Reading a nanobody interface on a YncE family protein

The target is a YncE family protein from Flavobacteriales, possibly just one domain of it. The binding site combines its C-terminal end with neighbouring strands and loops.

Target sequence: MTKIYIANSFGNKDKVIFIIDNQKIYSVNSFGNKDKVVLIIDNQKIYTANSFGNNNKMILIIDGQKVYSANSFGNKDKIVLVIDGQKVHSANSFGNKNKVLFIIDNQKIYTANSFGNKDKCILINDGVYSLPELIACLSRISTF

Starting nanobody (VHH): EVQLVESGGGLVQAGGSLRLSCVASGIDIPPLKLAWYRQPPGNERDWVATIDIIKTEYADSVKGRFTVSRDNAKNTLYLQMNSLEPEDTATYYCWDEDDEIWGQGTLVTVSS

Structure prediction before any mutation:
Amino acid sequence: MTKIYIANSFGNKDKVIFIIDNQKIYSVNSFGNKDKVVLIIDNQKIYTANSFGNNNKMILIIDGQKVYSANSFGNKDKIVLVIDGQKVHSANSFGNKNKVLFIIDNQKIYTANSFGNKDKCILINDGVYSLPELIACLSRISTF
Amino acid sequence: EVQLVESGGGLVQAGGSLRLSCVASGIDIPPLKLAWYRQPPGNERDWVATIDIIKTEYADSVKGRFTVSRDNAKNTLYLQMNSLEPEDTATYYCWDEDDEIWGQGTLVTVSS
Repeated sequence: MTKIYIANSFGNKDKVIFIIDNQKIYSVNSFGNKDKVVLIIDNQKIYTANSFGNNNKMILIIDGQKVYSANSFGNKDKIVLVIDGQKVHSANSFGNKNKVLFIIDNQKIYTANSFGNKDKCILINDGVYSLPELIACLSRISTF
Repeated sequence: EVQLVESGGGLVQAGGSLRLSCVASGIDIPPLKLAWYRQPPGNERDWVATIDIIKTEYADSVKGRFTVSRDNAKNTLYLQMNSLEPEDTATYYCWDEDDEIWGQGTLVTVSS
């Protein structure tokens, strides 16, 4: 079980906003404990969750270093992110790396400035997670 | 579960200002991605502005005139609308992208 904290302006842990447990992303209540399942990771695919905590709609597909949106048939649509080492890039209309959106540095995740360098620390984790679990959490906090 | 209620709409003169509010209920933490849309009479809903935990974005037609903000302690999303034009006349809706929930809308009428 891994807790994902929002970072304060000093780059330190503030409150828990997600809990990752057994390939599920949970929202949290005001005490920082699990509330409801919001996303489910099944292999390299990310789904929304229904009210029973089971797979609803596939939203993302991870294939190597590329993250695709999913169409209504559950197939790859367009490339939305490209992963390059510690950097998470947006994708241009050809599916290639565009600007750096996020930078992963140990337990911290940063936004990137226009030069592709660290800007603001936004998330801090207290454990391990997979790449699909990271991408799922990022999809909840921003549109890419 | 989650409900969104907009308020603050009304009749305003061109060049005037309004501040819209959208209060979220039925949640323990604030929604992470929220947006304003508007539906002019007889037209489709158009995107106005989005706020998430790291950024704000605006439609070109409202940049520099509208400001989106949020107060997480009150679970409230705001839209400050300045330099209003008759073309801004619409029903304004808030949108919770996380839960895919619309508010009921608040009507803004801008007179010349």

All structures here are predicted, and every verdict on binding comes from computing with them, with nothing measured. Positions count sequentially along each chain, without an antibody numbering scheme. Each trial makes a replacement in the template, the best design so far.

Trial 1. Q: What does I to L at position 53, in CDR2, do? A: Predicted affinity increases. Isoleucine touches target I141; leucine also reaches target I6 and forms a backbone-to-backbone hydrogen bond with I141. Binder K55 gains a hydrogen bond to target S142, while binder D98 loses its backbone bond to target R140. Leucine's shape may suit this hydrophobic patch better, and L53 enters the template.

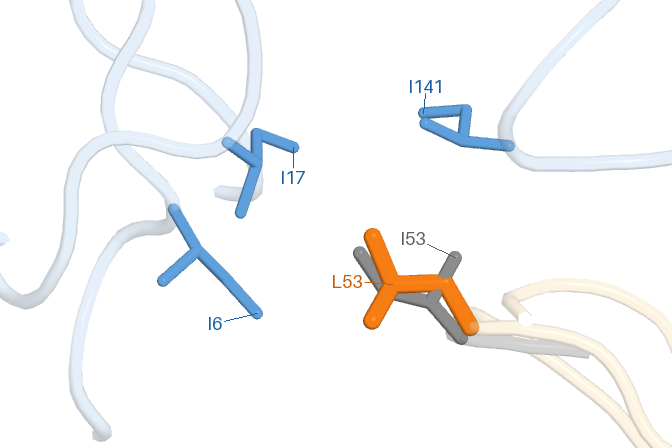
I to L at position 53 near target I6, I17 and I141, with the old side chain gray, the new one orange and target residues blue. In every panel, a dashed line is a polar contact in that particular model; the text follows the consensus of the predictions, so the two can differ.

Trial 2. Q: How does D to N at position 98, in CDR3, fare? A: It is predicted to boost binding. Aspartate simply rests against target R140. Asparagine keeps that contact and hydrogen-bonds to the R140 backbone, plausibly because its amide can donate a hydrogen. Binder K33 and E97 also gain hydrogen bonds to target T143. N98 is kept.

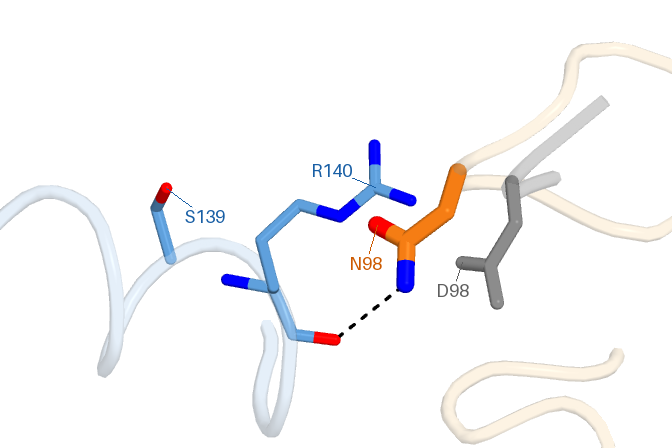
D to N at position 98 beside target S139 and R140.

Trial 3. Q: What about E to M at position 97, in CDR3? A: Predicted affinity is higher. Glutamate's hydrogen bond to target T143 gives way to methionine lying against that residue. Binder K55 gains a hydrogen bond to T143 as binder K33 loses its own. A flexible, neutral side chain may be easier to bury here than a charged one. M97 joins the template.

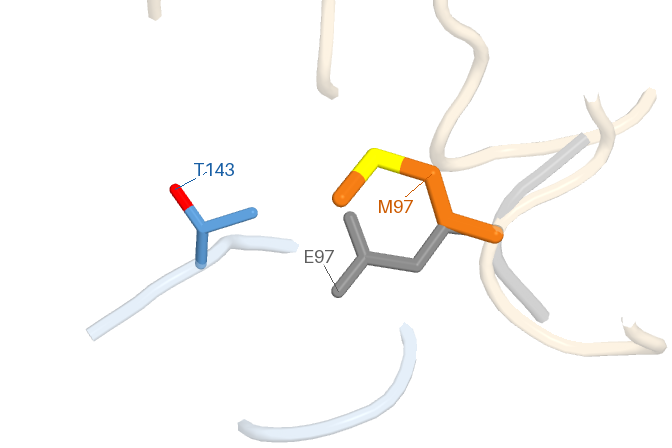
E to M at position 97 beside target T143.

Trial 4. Q: Does K to R at position 33, in CDR1, change anything? A: Predicted affinity is about the same. Like lysine, arginine hydrogen-bonds to the target S139 backbone and lies along R140, I141 and S142. It adds a bond to target T143, but binder K55's bond to T143 and binder M97's contact there disappear, perhaps cancelling the gain. K33 stays.

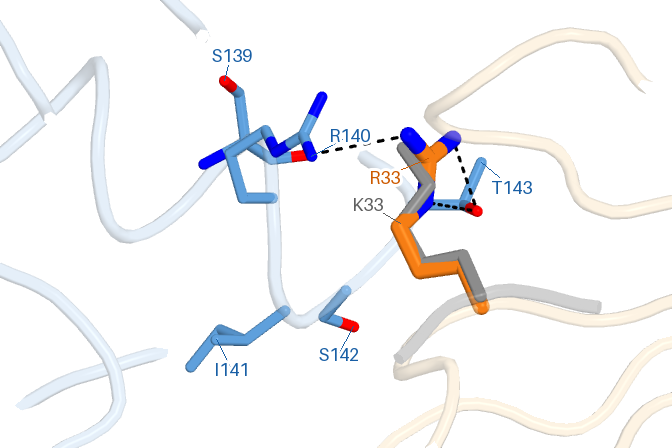
K to R at position 33 alongside target S139 through T143.

Trial 5. Q: What follows from D to L at position 52, in CDR2? A: Predicted affinity decreases sharply. Aspartate hydrogen-bonds to target S142 and the T143 backbone; leucine's side chain cannot, and merely touches T143. Binder K33 gains a bond to the S142 backbone, but binder L53 loses its backbone bond to target I141, and binder I54 and K55 lose a contact and a bond with S142. D52 seems to organize its loop, and is retained.

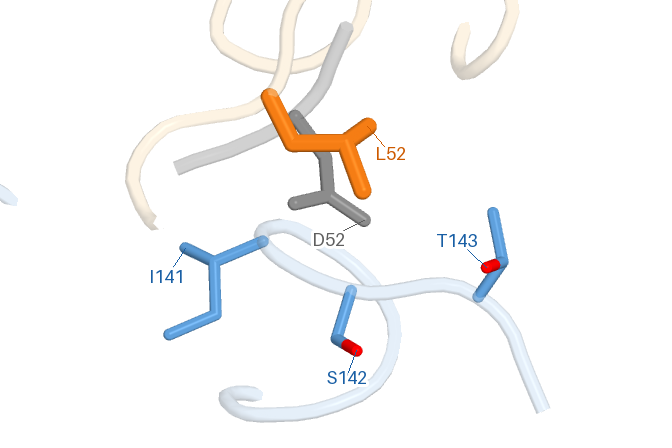
D to L at position 52 near target I141, S142 and T143.

Trial 6. Q: How does L to V at position 32, in CDR1, compare? A: It scores level with the template. Leucine touches target F18, R140 and I141, whereas the shorter valine reaches only I141. The longer reach apparently adds little. The template keeps L32.

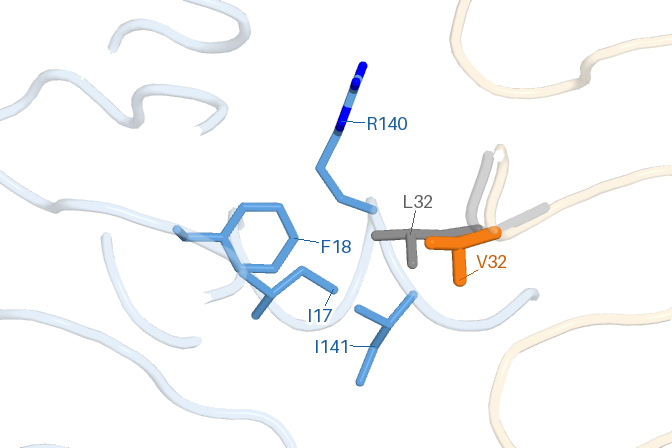
L to V at position 32 near target F18, R140 and I141.

Trial 7. Q: What happens with L to I at position 53? A: This reversal is expected to hurt. Isoleucine keeps the contacts with target I6 and I141, including the backbone bond, and adds I122. That bond therefore cannot alone explain leucine's advantage. Binder L32 loses touch with target F18 and R140, and binder I54 with target S142, so branching close to the backbone may unsettle the neighbours. L53 stays.

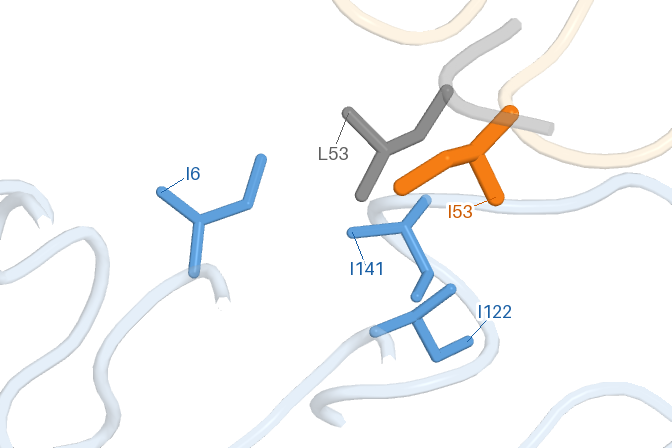
L to I at position 53 among target I6, I122 and I141.

Trial 8. Q: What does I to W at position 29, in CDR1, bring? A: Predicted affinity hardly moves. Isoleucine touches target V28, and the large indole ring extends to target I6, K15 and I17 as well. Covering more surface brings no evident benefit here, so I29 remains.

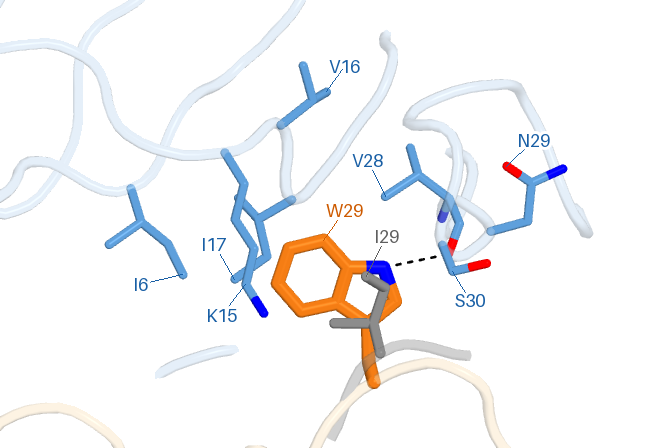
I to W at position 29 near target I6, K15, I17 and V28.

Trial 9. Q: And D to Y at position 52? A: It scores far below the template. The variant cannot be placed on the target reliably, so there are no new contacts to interpret. A bulky ring probably cannot fit where aspartate bonds to target S142 and T143. D52 is kept.

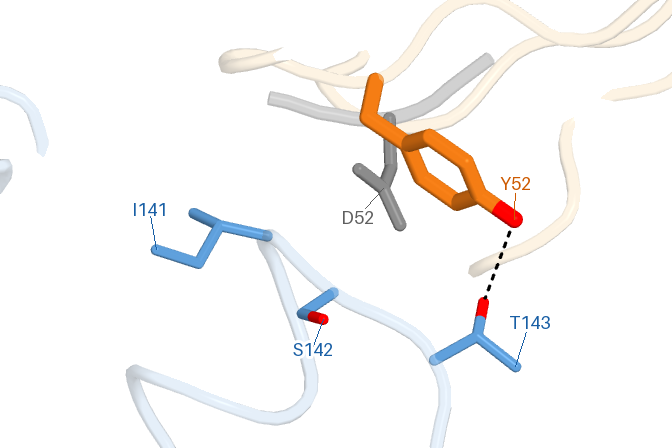
D to Y at position 52 with target I141, S142 and T143.

Trial 10. Q: Does I to V at position 29 matter? A: Predicted affinity is essentially unchanged. Valine preserves the contact with target V28 and also meets target N29. The position appears to tolerate a smaller side chain as readily as a larger one. The template stands.

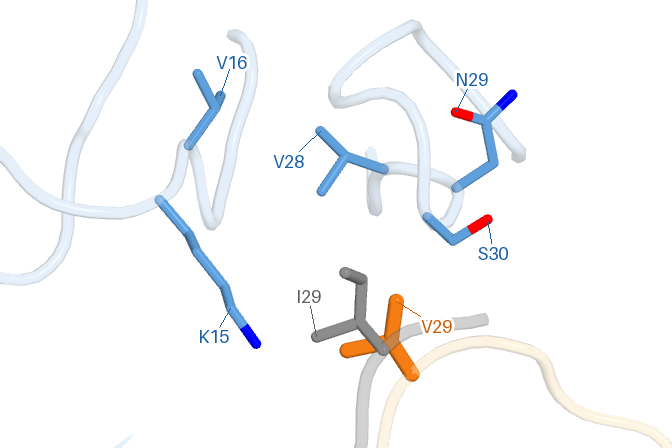
I to V at position 29 near target V28 and N29.

Trial 11. Q: How does N to W at position 98 turn out? A: It is predicted to diminish binding greatly. Tryptophan touches target L39 and R140 but lacks asparagine's bond to the R140 backbone. In CDR1, binder D28 loses target N29, binder I29 trades target V28 for I17, and binder L32 loses target F18. The bulk may shift the whole nanobody. N98 stays.

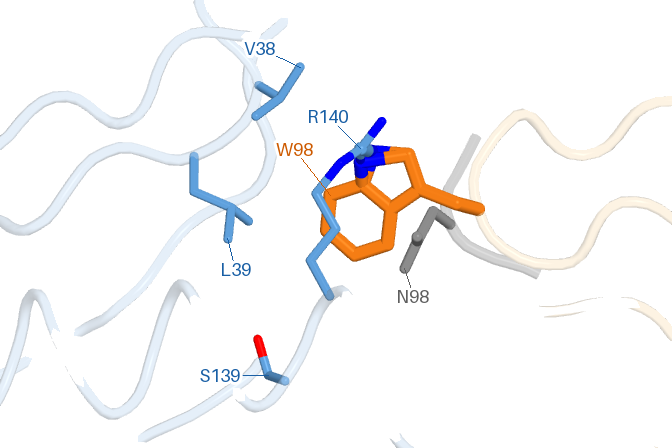
N to W at position 98 near target L39 and R140.

Trial 12. Q: What is the effect of D to N at position 52? A: Predicted affinity is lower. Asparagine still touches target S142 but forms neither of aspartate's hydrogen bonds. Binder K33 gains a bond to the S142 backbone, while binder L32 loses target I141 and binder I54 loses target F102 and S142. A similar size seems to soften the loss without substituting for the carboxylate. D52 remains.

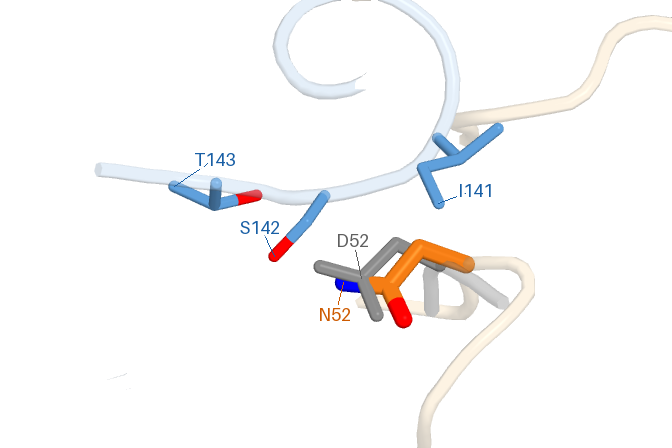
D to N at position 52 beside target I141, S142 and T143.

Trial 13. Q: What about E to Y at position 57, in CDR2? A: The variant scores on a par with the template. Glutamate only grazes target T143, whereas tyrosine settles against it. Binder K33 gains a bond to the target S142 backbone, but binder D52 and K55 lose bonds to S142, and K55 its bond to the T143 backbone. These contacts do not readily explain the tie. E57 is retained.

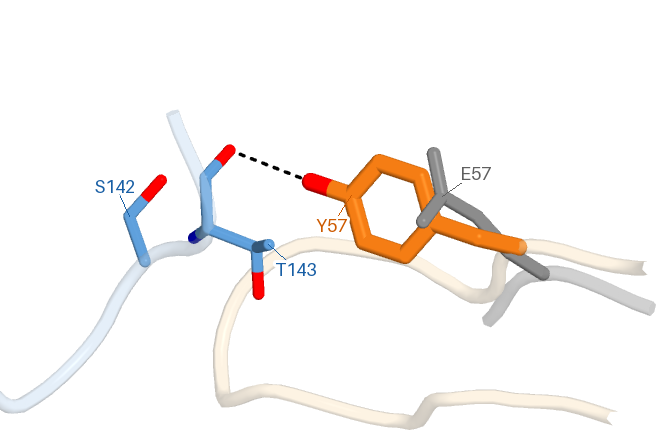
E to Y at position 57 near target S142 and T143.

Trial 14. Q: How does N to D at position 98 fare? A: Predicted affinity decreases. Aspartate forms a salt bridge with target R140, and binder D99 gains one with target K36, but the bond to the R140 backbone is gone. Binder D28 also loses target N29 and S30, and binder L32 loses target I141. Charge pairing seems a poor exchange for that backbone bond, so N98 stays.

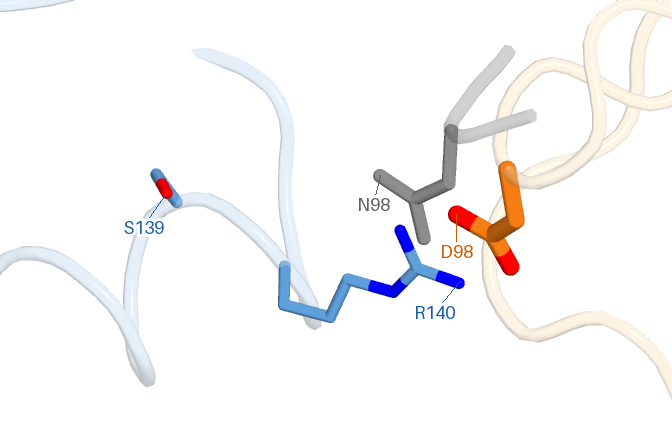
N to D at position 98 beside target S139 and R140.

Trial 15. Q: What does I to L at position 29 do? A: It is expected neither to help nor to hurt. Leucine touches target V28 just as isoleucine does, consistent with a position indifferent to hydrophobic shape. I29 is kept.

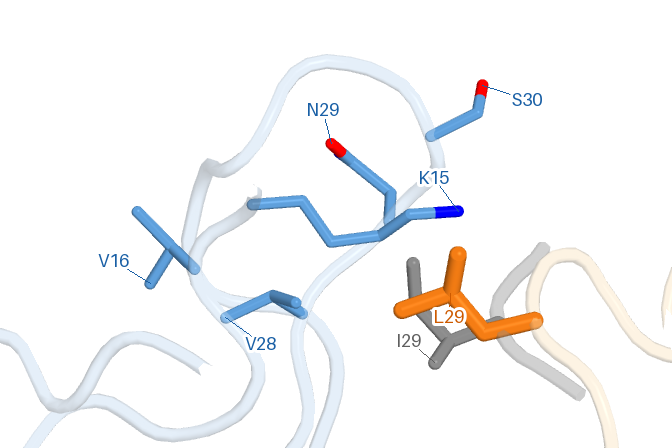
I to L at position 29 near target V28, N29 and S30.

Trial 16. Q: What comes of N to Q at position 98? A: Predicted affinity is much lower. Glutamine still touches target R140 but misses its backbone, while binder L32 loses R140 and binder M97 loses target T143. The extra methylene probably carries the amide out of position. N98 remains.

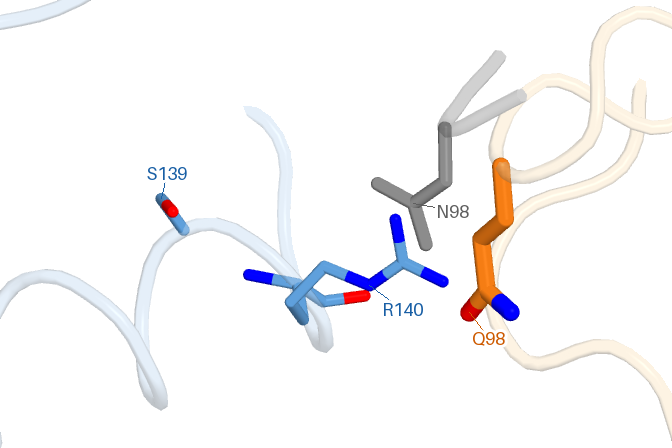
N to Q at position 98 beside target S139 and R140.

The best design overall carries L53, M97 and N98. It scores far above the starting nanobody, and its predicted interface is moderately confident.

Final sequence: EVQLVESGGGLVQAGGSLRLSCVASGIDIPPLKLAWYRQPPGNERDWVATIDLIKTEYADSVKGRFTVSRDNAKNTLYLQMNSLEPEDTATYYCWDMNDEIWGQGTLVTVSS

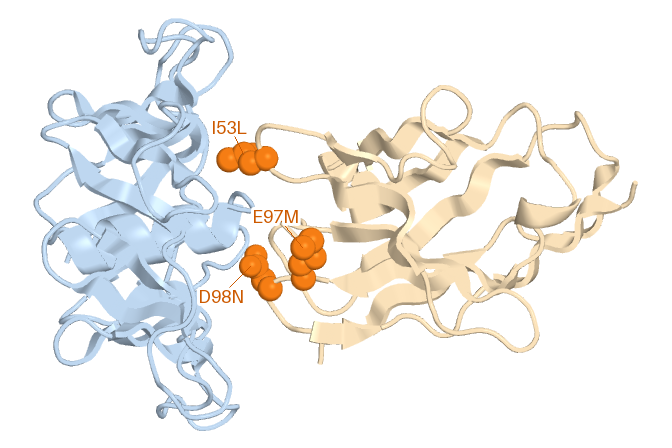
The whole final complex, with the target pale blue, the binder pale orange and side chains that differ from the start as orange spheres.

The predictions favor a binder that grips the target's tail, S139 to T143, with well-placed hydrogen bonds bordered by hydrophobic contacts. They prefer aspartate at binder position 52, facing target S142 and T143, and asparagine at 98, reaching the target R140 backbone. Leucine beats isoleucine at 53, against target I6 and I141, and methionine beats glutamate at 97, against T143. Lysine and arginine serve equally at 33. Binder I54 and K55 also engage the target, but no trial varies them.

Positions 29, 32 and 57 tolerate the replacements tried, without predicted gain. The changes to avoid are bulky or neutral replacements at 52, and a longer, bulkier or acidic side chain at 98.